The target is a DinB-like domain-containing protein from Bacillaceae: MKNEQIIDHYESFKTWLEELKLLSEYEWFKPMEEDKWSIAANVSHIIKWDQYSLQEILPHVAEGTELSPFPDFQKFNGEAEEYAHRVVNKEDLIEEGIKTRERMITYVKSLSEDDFEQSFKVGDQSFTLEEFFEDFIGHDKHHQEQIEEVVSAEKV

The starting design is a 67-residue minibinder: MGVFALMIKKDIEKKFSDKAVEALEELAEKGEGEDIFEIYDFYINQGDKNTDESFYKAVKKILKRIQ

Modelled complex:
Amino acid sequence: MKNEQIIDHYESFKTWLEELKLLSEYEWFKPMEEDKWSIAANVSHIIKWDQYSLQEILPHVAEGTELSPFPDFQKFNGEAEEYAHRVVNKEDLIEEGIKTRERMITYVKSLSEDDFEQSFKVGDQSFTLEEFFEDFIGHDKHHQEQIEEVVSAEKV
Amino acid sequence: MGVFALMIKKDIEKKFSDKAVEALEELAEKGEGEDIFEIYDFYINQGDKNTDESFYKAVKKILKRIQ
Repeated sequence: MKNEQIIDHYESFKTWLEELKLLSEYEWFKPMEEDKWSIAANVSHIIKWDQYSLQEILPHVAEGTELSPFPDFQKFNGEAEEYAHRVVNKEDLIEEGIKTRERMITYVKSLSEDDFEQSFKVGDQSFTLEEFFEDFIGHDKHHQEQIEEVVSAEKV
Repeated sequence: MGVFALMIKKDIEKKFSDKAVEALEELAEKGEGEDIFEIYDFYINQGDKNTDESFYKAVKKILKRIQ
């Protein structure tokens, strides 16, 4: 995956987040389906993992670097859900997401092609920087598709 | 193993049987991205309702389908 494709994805994602401001409070906070997270929780989940990457992973990536393990997955995700439902309103969370993606774009623009081939560890697992971005962009697209299915169904 | 499969694995290693962990590893090796996100969705949406048995069954269902 090339820098331009990553930047195009993040620019498109910012536009998509802006569009979510049009959702009502009810649509934003209700579970997407029985036993599923709300749109609010899903957006917070994406943003919090981006912020973790920007704070704890990306500044330290260099060839051969070994980083601390990822945090407790279920606890981290539970805190992201709580943040969305109890701490922040819809518009502020979306703006936080847009600003976070602007930071991602700035970081990616600073990279050369050789930088993407850098190999590093998170805990005992190795990644190239390219693989790391591919995984997180796939994660974005997965959640976008789920949210869009709900949003589209409600318009009909 | 991708990032999100790894995160789930590290989480379940503390809680679930070696059998469930091995099944997830097999899925991460043999499956495509969509297969990984299917089990990912199961895990995150079930939250505290996840059990060793329910998770193992969910992984095995996907493995049977992709065979």

Every structure and binding outcome here comes from computation, and none has been measured.

## Mutant 1: K10→Q/K14→M

The binder is modified through K10→Q/K14→M, and its predicted affinity rises sharply. Both lysines lie in helix 1, where K10 forms a salt bridge with target D124 and K14 with target D72. Q10 instead rests against target P69 and F70 and hydrogen bonds to the F70 backbone, while M14 finds no steady partner. A close fit may be worth more here than the salt bridges, though this mutant cannot separate the replacements. Both carry forward into the template, the design on which further mutants are built and against which they are judged.

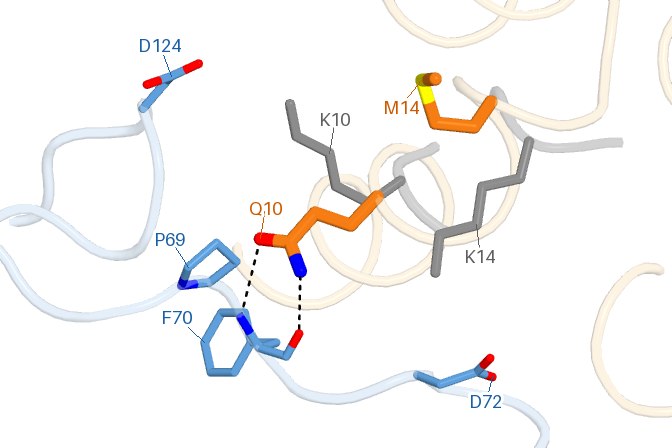
K10→Q/K14→M, with old side chains in gray, new ones in orange and target P69, F70, D72 and D124 in blue. Each close-up shows one of several predicted models, with close polar atoms joined by dashes; only those that persist from model to model count as bonds in the text.

## Mutant 2: Q10→Y

The thing to know about Q10→Y is that it greatly weakens the predicted interaction. Tyrosine still touches target P69 but reaches toward V122, G123 and D124, making new hydrogen bonds there and leaving F70. Those bonds apparently cannot make up for the fit of the smaller glutamine, and the template keeps Q10.

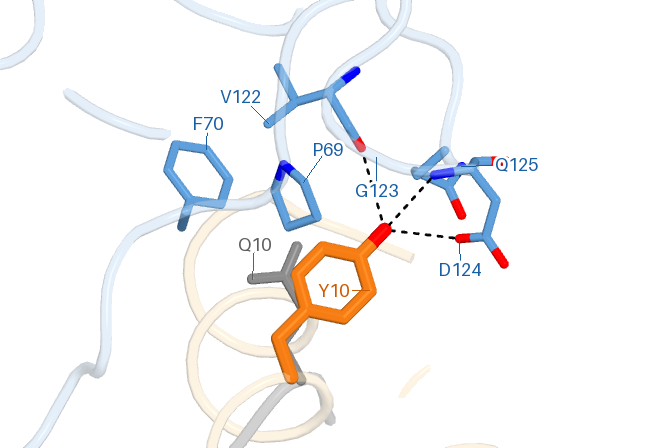
Q10→Y beside target P69, F70, V122, G123 and D124.

## Mutant 3: M7→A/I44→H

The short version for M7→A/I44→H: likely much worse binding. In helix 1, M7 nestles among target W49, F70 and F73, whereas alanine reaches only F73. In helix 3, H44 keeps the isoleucine's contact with target W37 but exchanges F73 for N77. Both replacements take nonpolar surface away from aromatic rings, so either could be responsible.

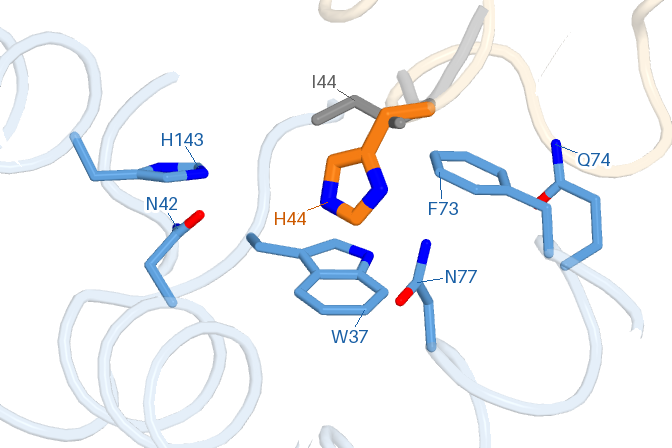
I44→H near target W37, F73 and N77.

## Mutant 4: Q10→E

After Q10→E, the binder is predicted to hold the target more loosely than the template does. Glutamate has nearly the shape of glutamine and keeps both the contact with target P69 and the hydrogen bond to the F70 backbone, but it no longer lies against F70. A negative charge may be costly beside these nonpolar residues.

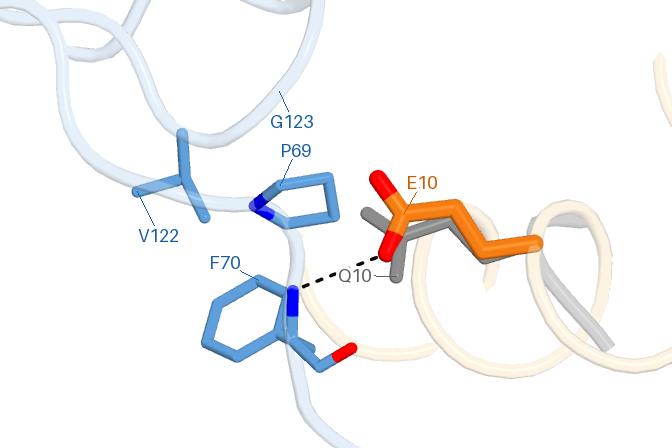
Q10→E with target P69, F70, V122 and G123.

## Mutant 5: F37→Q

In the F37→Q mutant, the modelled bond with the target is weaker than in the template. From helix 3, the phenylalanine ring spans target G138, H139 and H142, while glutamine touches only H142. A broad, flat side chain seems to cover this stretch of target helix better. Binder M1 picks up contacts with target G138 and H139, evidently without making up the loss.

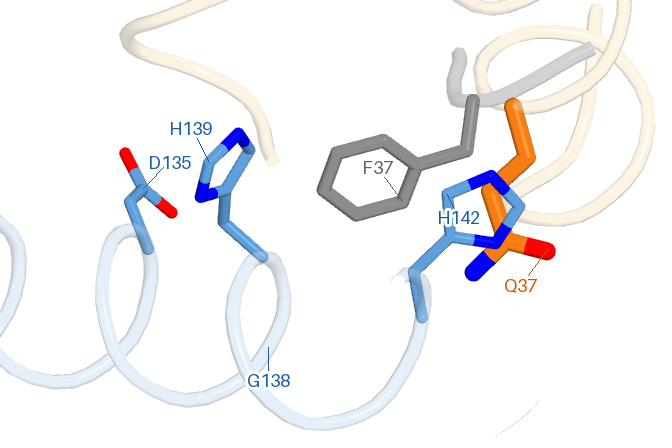
F37→Q facing target D135, G138, H139 and H142.

## Mutant 6: M1→H

With M1→H as the modification, predicted affinity falls steeply. At the binder's N-terminus, methionine only grazes target Q125 and F127, and histidine only grazes D135. Binder Y40 also loses contact with target H142, but these small shifts do not explain so large a drop.

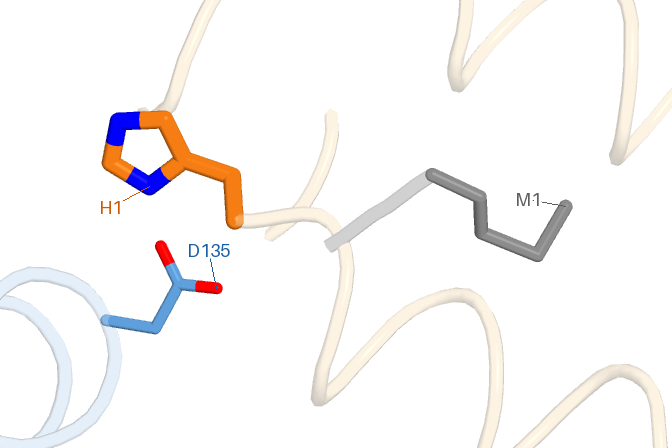
M1→H near target D135, with the old binder laid onto the new pose.

## Mutant 7: G2→T/V3→N

What matters about G2→T/V3→N is that it weakens the computed interaction considerably. Binder position 2, just before helix 1, has little contact either way. V3, however, sits among target F70, F127, F132 and F136, and asparagine keeps only F127 of these, although it hydrogen bonds to target D135. A polar amide probably suits this aromatic pocket poorly, but the loss of a flexible glycine could also contribute.

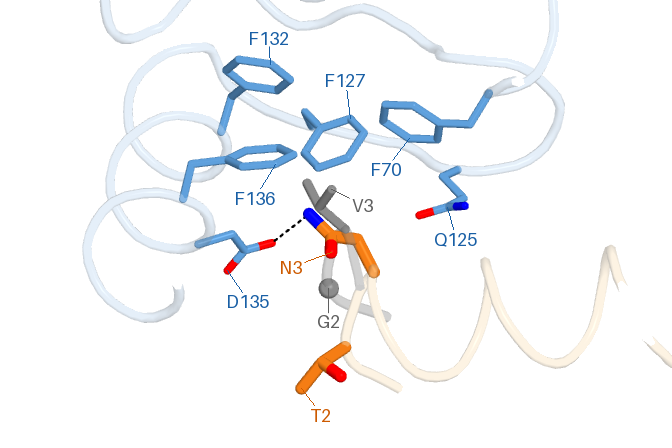
G2→T/V3→N with target F70, F127, F132, D135 and F136.

## Mutant 8: M1→R/Y43→R

In brief, M1→R/Y43→R likely means far worse binding. In the template, M1 is peripheral, while Y43 in helix 3 leans against target F73 and Q74. The mutant cannot be placed reliably on the target, so the arginines' contacts are unknown and neither can be singled out.

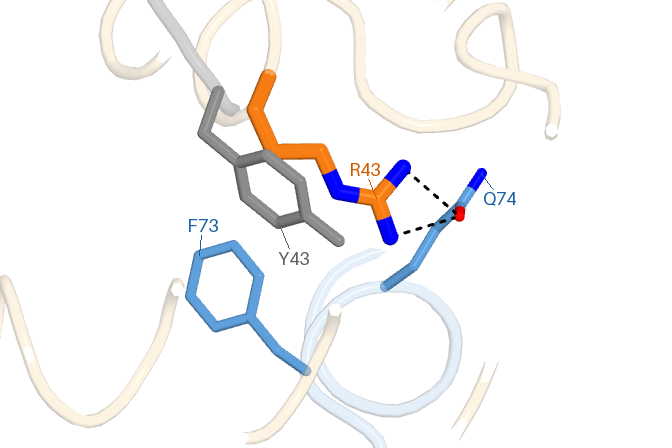
Y43→R with target F73 and Q74.

## Mutant 9: D11→I

After D11→I, the binder is expected to grip the target far more loosely than the template does. D11 in helix 1 lies near the like charge of target D72, but it also hydrogen bonds to the backbone of target F73 and Q74. An isoleucine side chain cannot make those bonds. That may explain the result, though the modelled complex is too uncertain to reveal new contacts.

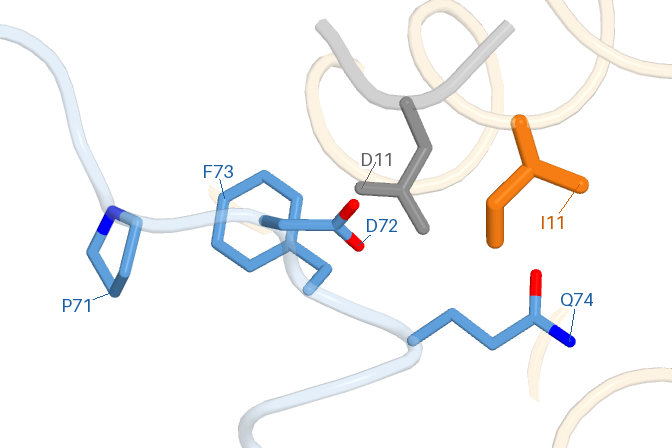
D11→I with target P71, D72, F73 and Q74.

## Mutant 10: M1→I

In the M1→I mutant, predicted binding is much weaker than in the template. Isoleucine settles against target Q125, which methionine merely brushes, and binder Y40 again loses touch with target H142. As with histidine at this position, the contacts offer no clear explanation.

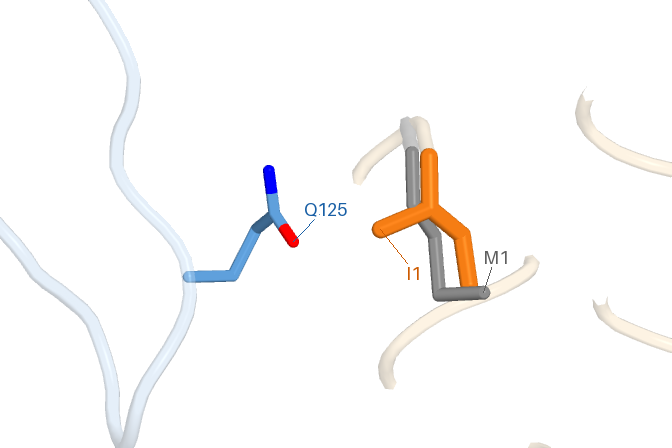
M1→I beside target Q125.

## Mutant 11: D11→Q

The binder is altered through D11→Q, and its predicted affinity holds about steady. Glutamine preserves the hydrogen bonds to the backbone of target F73 and Q74 and turns the repulsion from D72 into a hydrogen bond, while binder I8 and position 11 both stop resting on target F73. Set beside D11→I, this suggests that hydrogen bonding matters more here than charge. The template keeps D11.

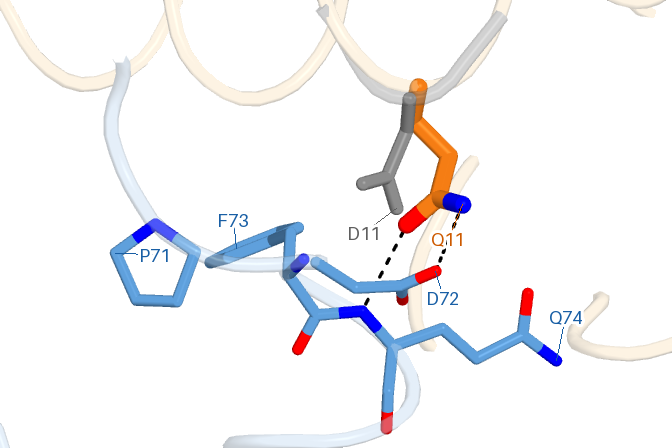
D11→Q next to target D72, F73 and Q74.

## Mutant 12: G33→S

The thing to know about G33→S is that it strengthens the predicted interaction. Neither residue makes steady contact with the target, so the contacts do not account for the gain. Position 33 lies in binder helix 3, and serine, being less flexible than glycine, may help hold that helix in place. S33 joins the template.

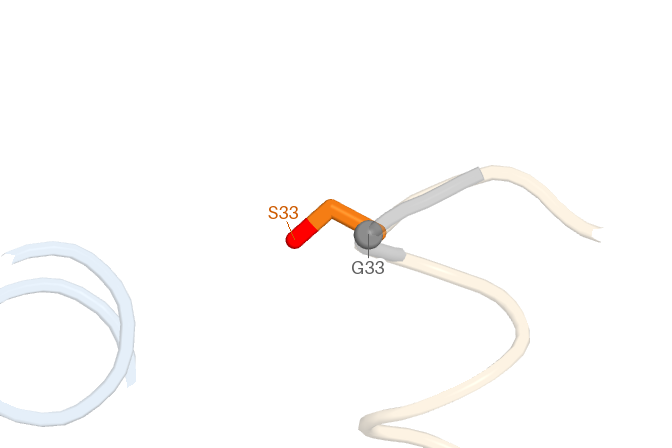
G33→S, with no target residue close enough to be drawn.

## Mutant 13: M7→Q/F37→I

The short version for M7→Q/F37→I: likely much poorer binding. Q7 still meets target F70 and F73 but loses the methionine's contact with W49. I37 touches target H142 but gives up G138 and H139, just as glutamine does there. Each helix thus covers less of the target, and the cost cannot be divided between them.

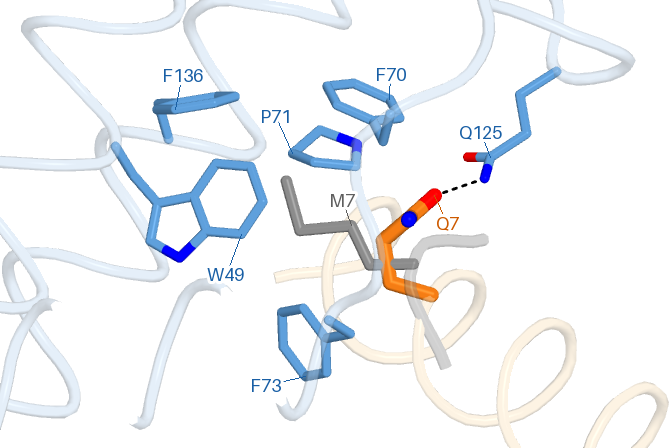
M7→Q among target W49, F70, F73 and F136.

## Mutant 14: Q10→L

After Q10→L, the modelled hold on the target is far looser than the template's. Leucine has no amide to bond with the backbone of target F70, and it makes no lasting contact with P69 or any other target residue. Binder Y40 also loses target H142 and H143. Being nonpolar is apparently not enough to fit here.

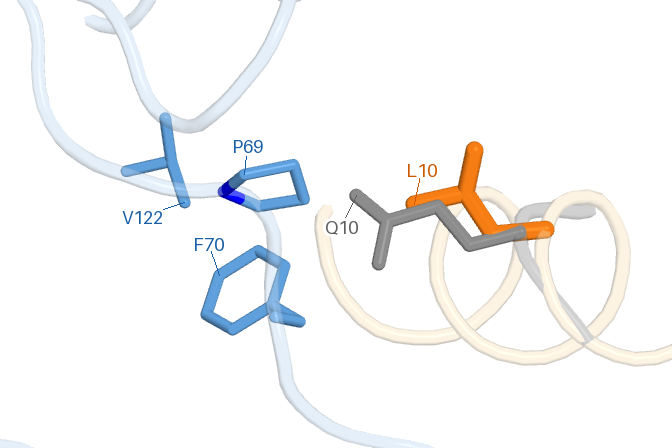
Q10→L near target P69, F70 and V122.

## Mutant 15: M7→V/Q10→D

In the M7→V/Q10→D mutant, the computed bond is far weaker than in the template. Both replacements shorten a side chain in helix 1. V7 retains target F70 and F73 but misses W49, and D10 only skims target P69, with no hydrogen bond to F70. Lost reach at either position is a plausible cause, as is the new charge.

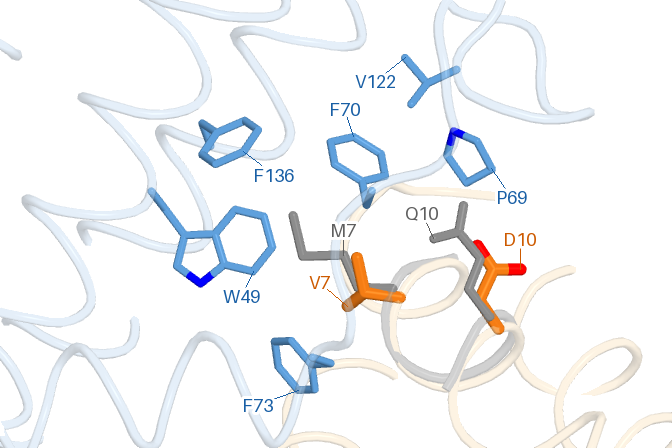
M7→V/Q10→D with target W49, P69, F70 and F73.

## Mutant 16: Q10→K

Through Q10→K the binder regains its starting lysine, and predicted affinity falls sharply. The salt bridge to target D124 returns, at the expense of the glutamine's contacts with P69 and F70. Because binder M14 stays in place, this reversal isolates position 10 and suggests that glutamine supplies much of the first mutant's gain.

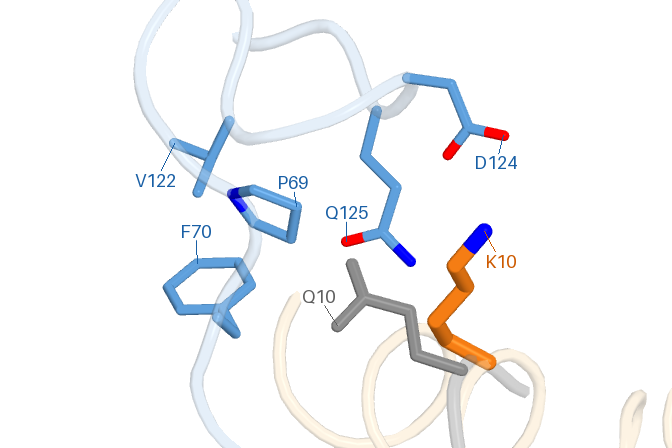
Q10→K with target P69, F70 and D124.

## Mutant 17: Q10→M

The main point about Q10→M is that it greatly weakens the modelled interaction. Methionine lies against target P69 and F70 as glutamine does, but lacks the hydrogen bond to the F70 backbone. Glutamate keeps that bond and suffers a milder setback, so this site seems to favor a neutral, polar group at glutamine's reach.

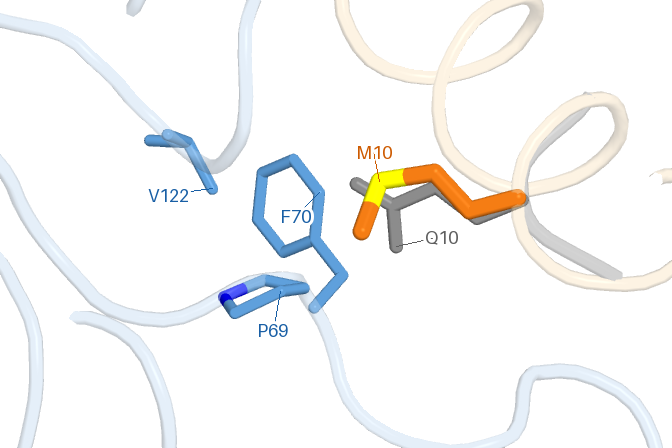
Q10→M beside target P69, F70 and V122.

## Mutant 18: Y40→E

After Y40→E, the binder is predicted to hold the target more tightly than the template does. From helix 3, glutamate keeps the tyrosine's hydrogen bonds to target H45, H139 and H143 and still touches F73, though no longer H142. A compact carboxylate may suit this histidine cluster better than a bulky phenol. Binder F4 also gains contact with target W49 and F73, while binder Q10 slips off target F70 and binder I44 off target F73. E40 is kept.

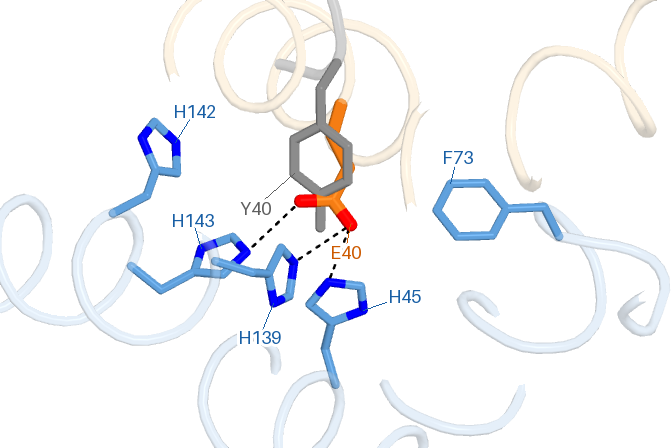
Y40→E among target H45, F73, H139, H142 and H143.

## The resulting design

The best design overall carries K10→Q/K14→M/G33→S/Y40→E and is predicted, with a confidently modelled interface, to bind far better than the start.

Its sequence is: MGVFALMIKQDIEMKFSDKAVEALEELAEKGESEDIFEIEDFYINQGDKNTDESFYKAVKKILKRIQ

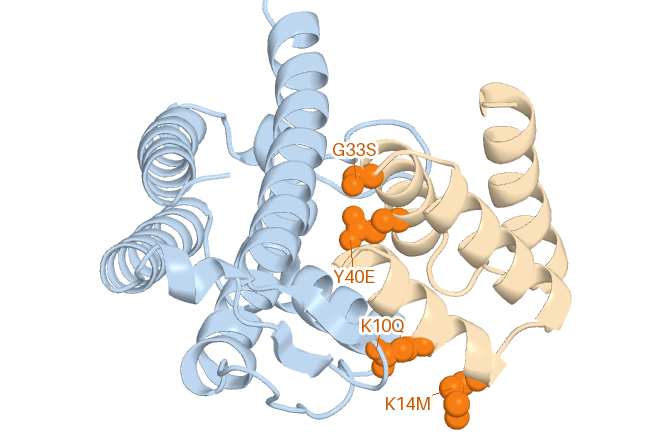
The whole final complex, with the target in pale blue, the binder in pale orange and side chains that differ from the start as orange spheres.

## What this target wants

Along binder helix 1, the predictions favor nonpolar V3, F4, L6 and M7 against the target's aromatic patch of W49, F70, F73, F127, F132 and F136. Smaller or more polar residues at position 7, and asparagine at 3, fare badly, though always alongside another replacement. Position 10 favors glutamine over every alternative tried, even if it retains only target P69 in the final model. Position 11 accepts aspartate or glutamine, both able to bond to the target backbone.

Along helix 3, the predictions favor serine over glycine at 33, phenylalanine at 37 to cover target G138 to H142, and glutamate at 40 facing the target's histidines. Binder D41 adds hydrogen bonds to target H142 and Q146, while binder Y43 and I44 cover target F73 and W37, respectively.

The predictions argue against trading binder Q10 for a salt bridge, placing nonpolar residues at 10 or 11, or shrinking F37. They also disfavor histidine or isoleucine in place of binder M1, a reminder that a residue with little contact is not always free to change.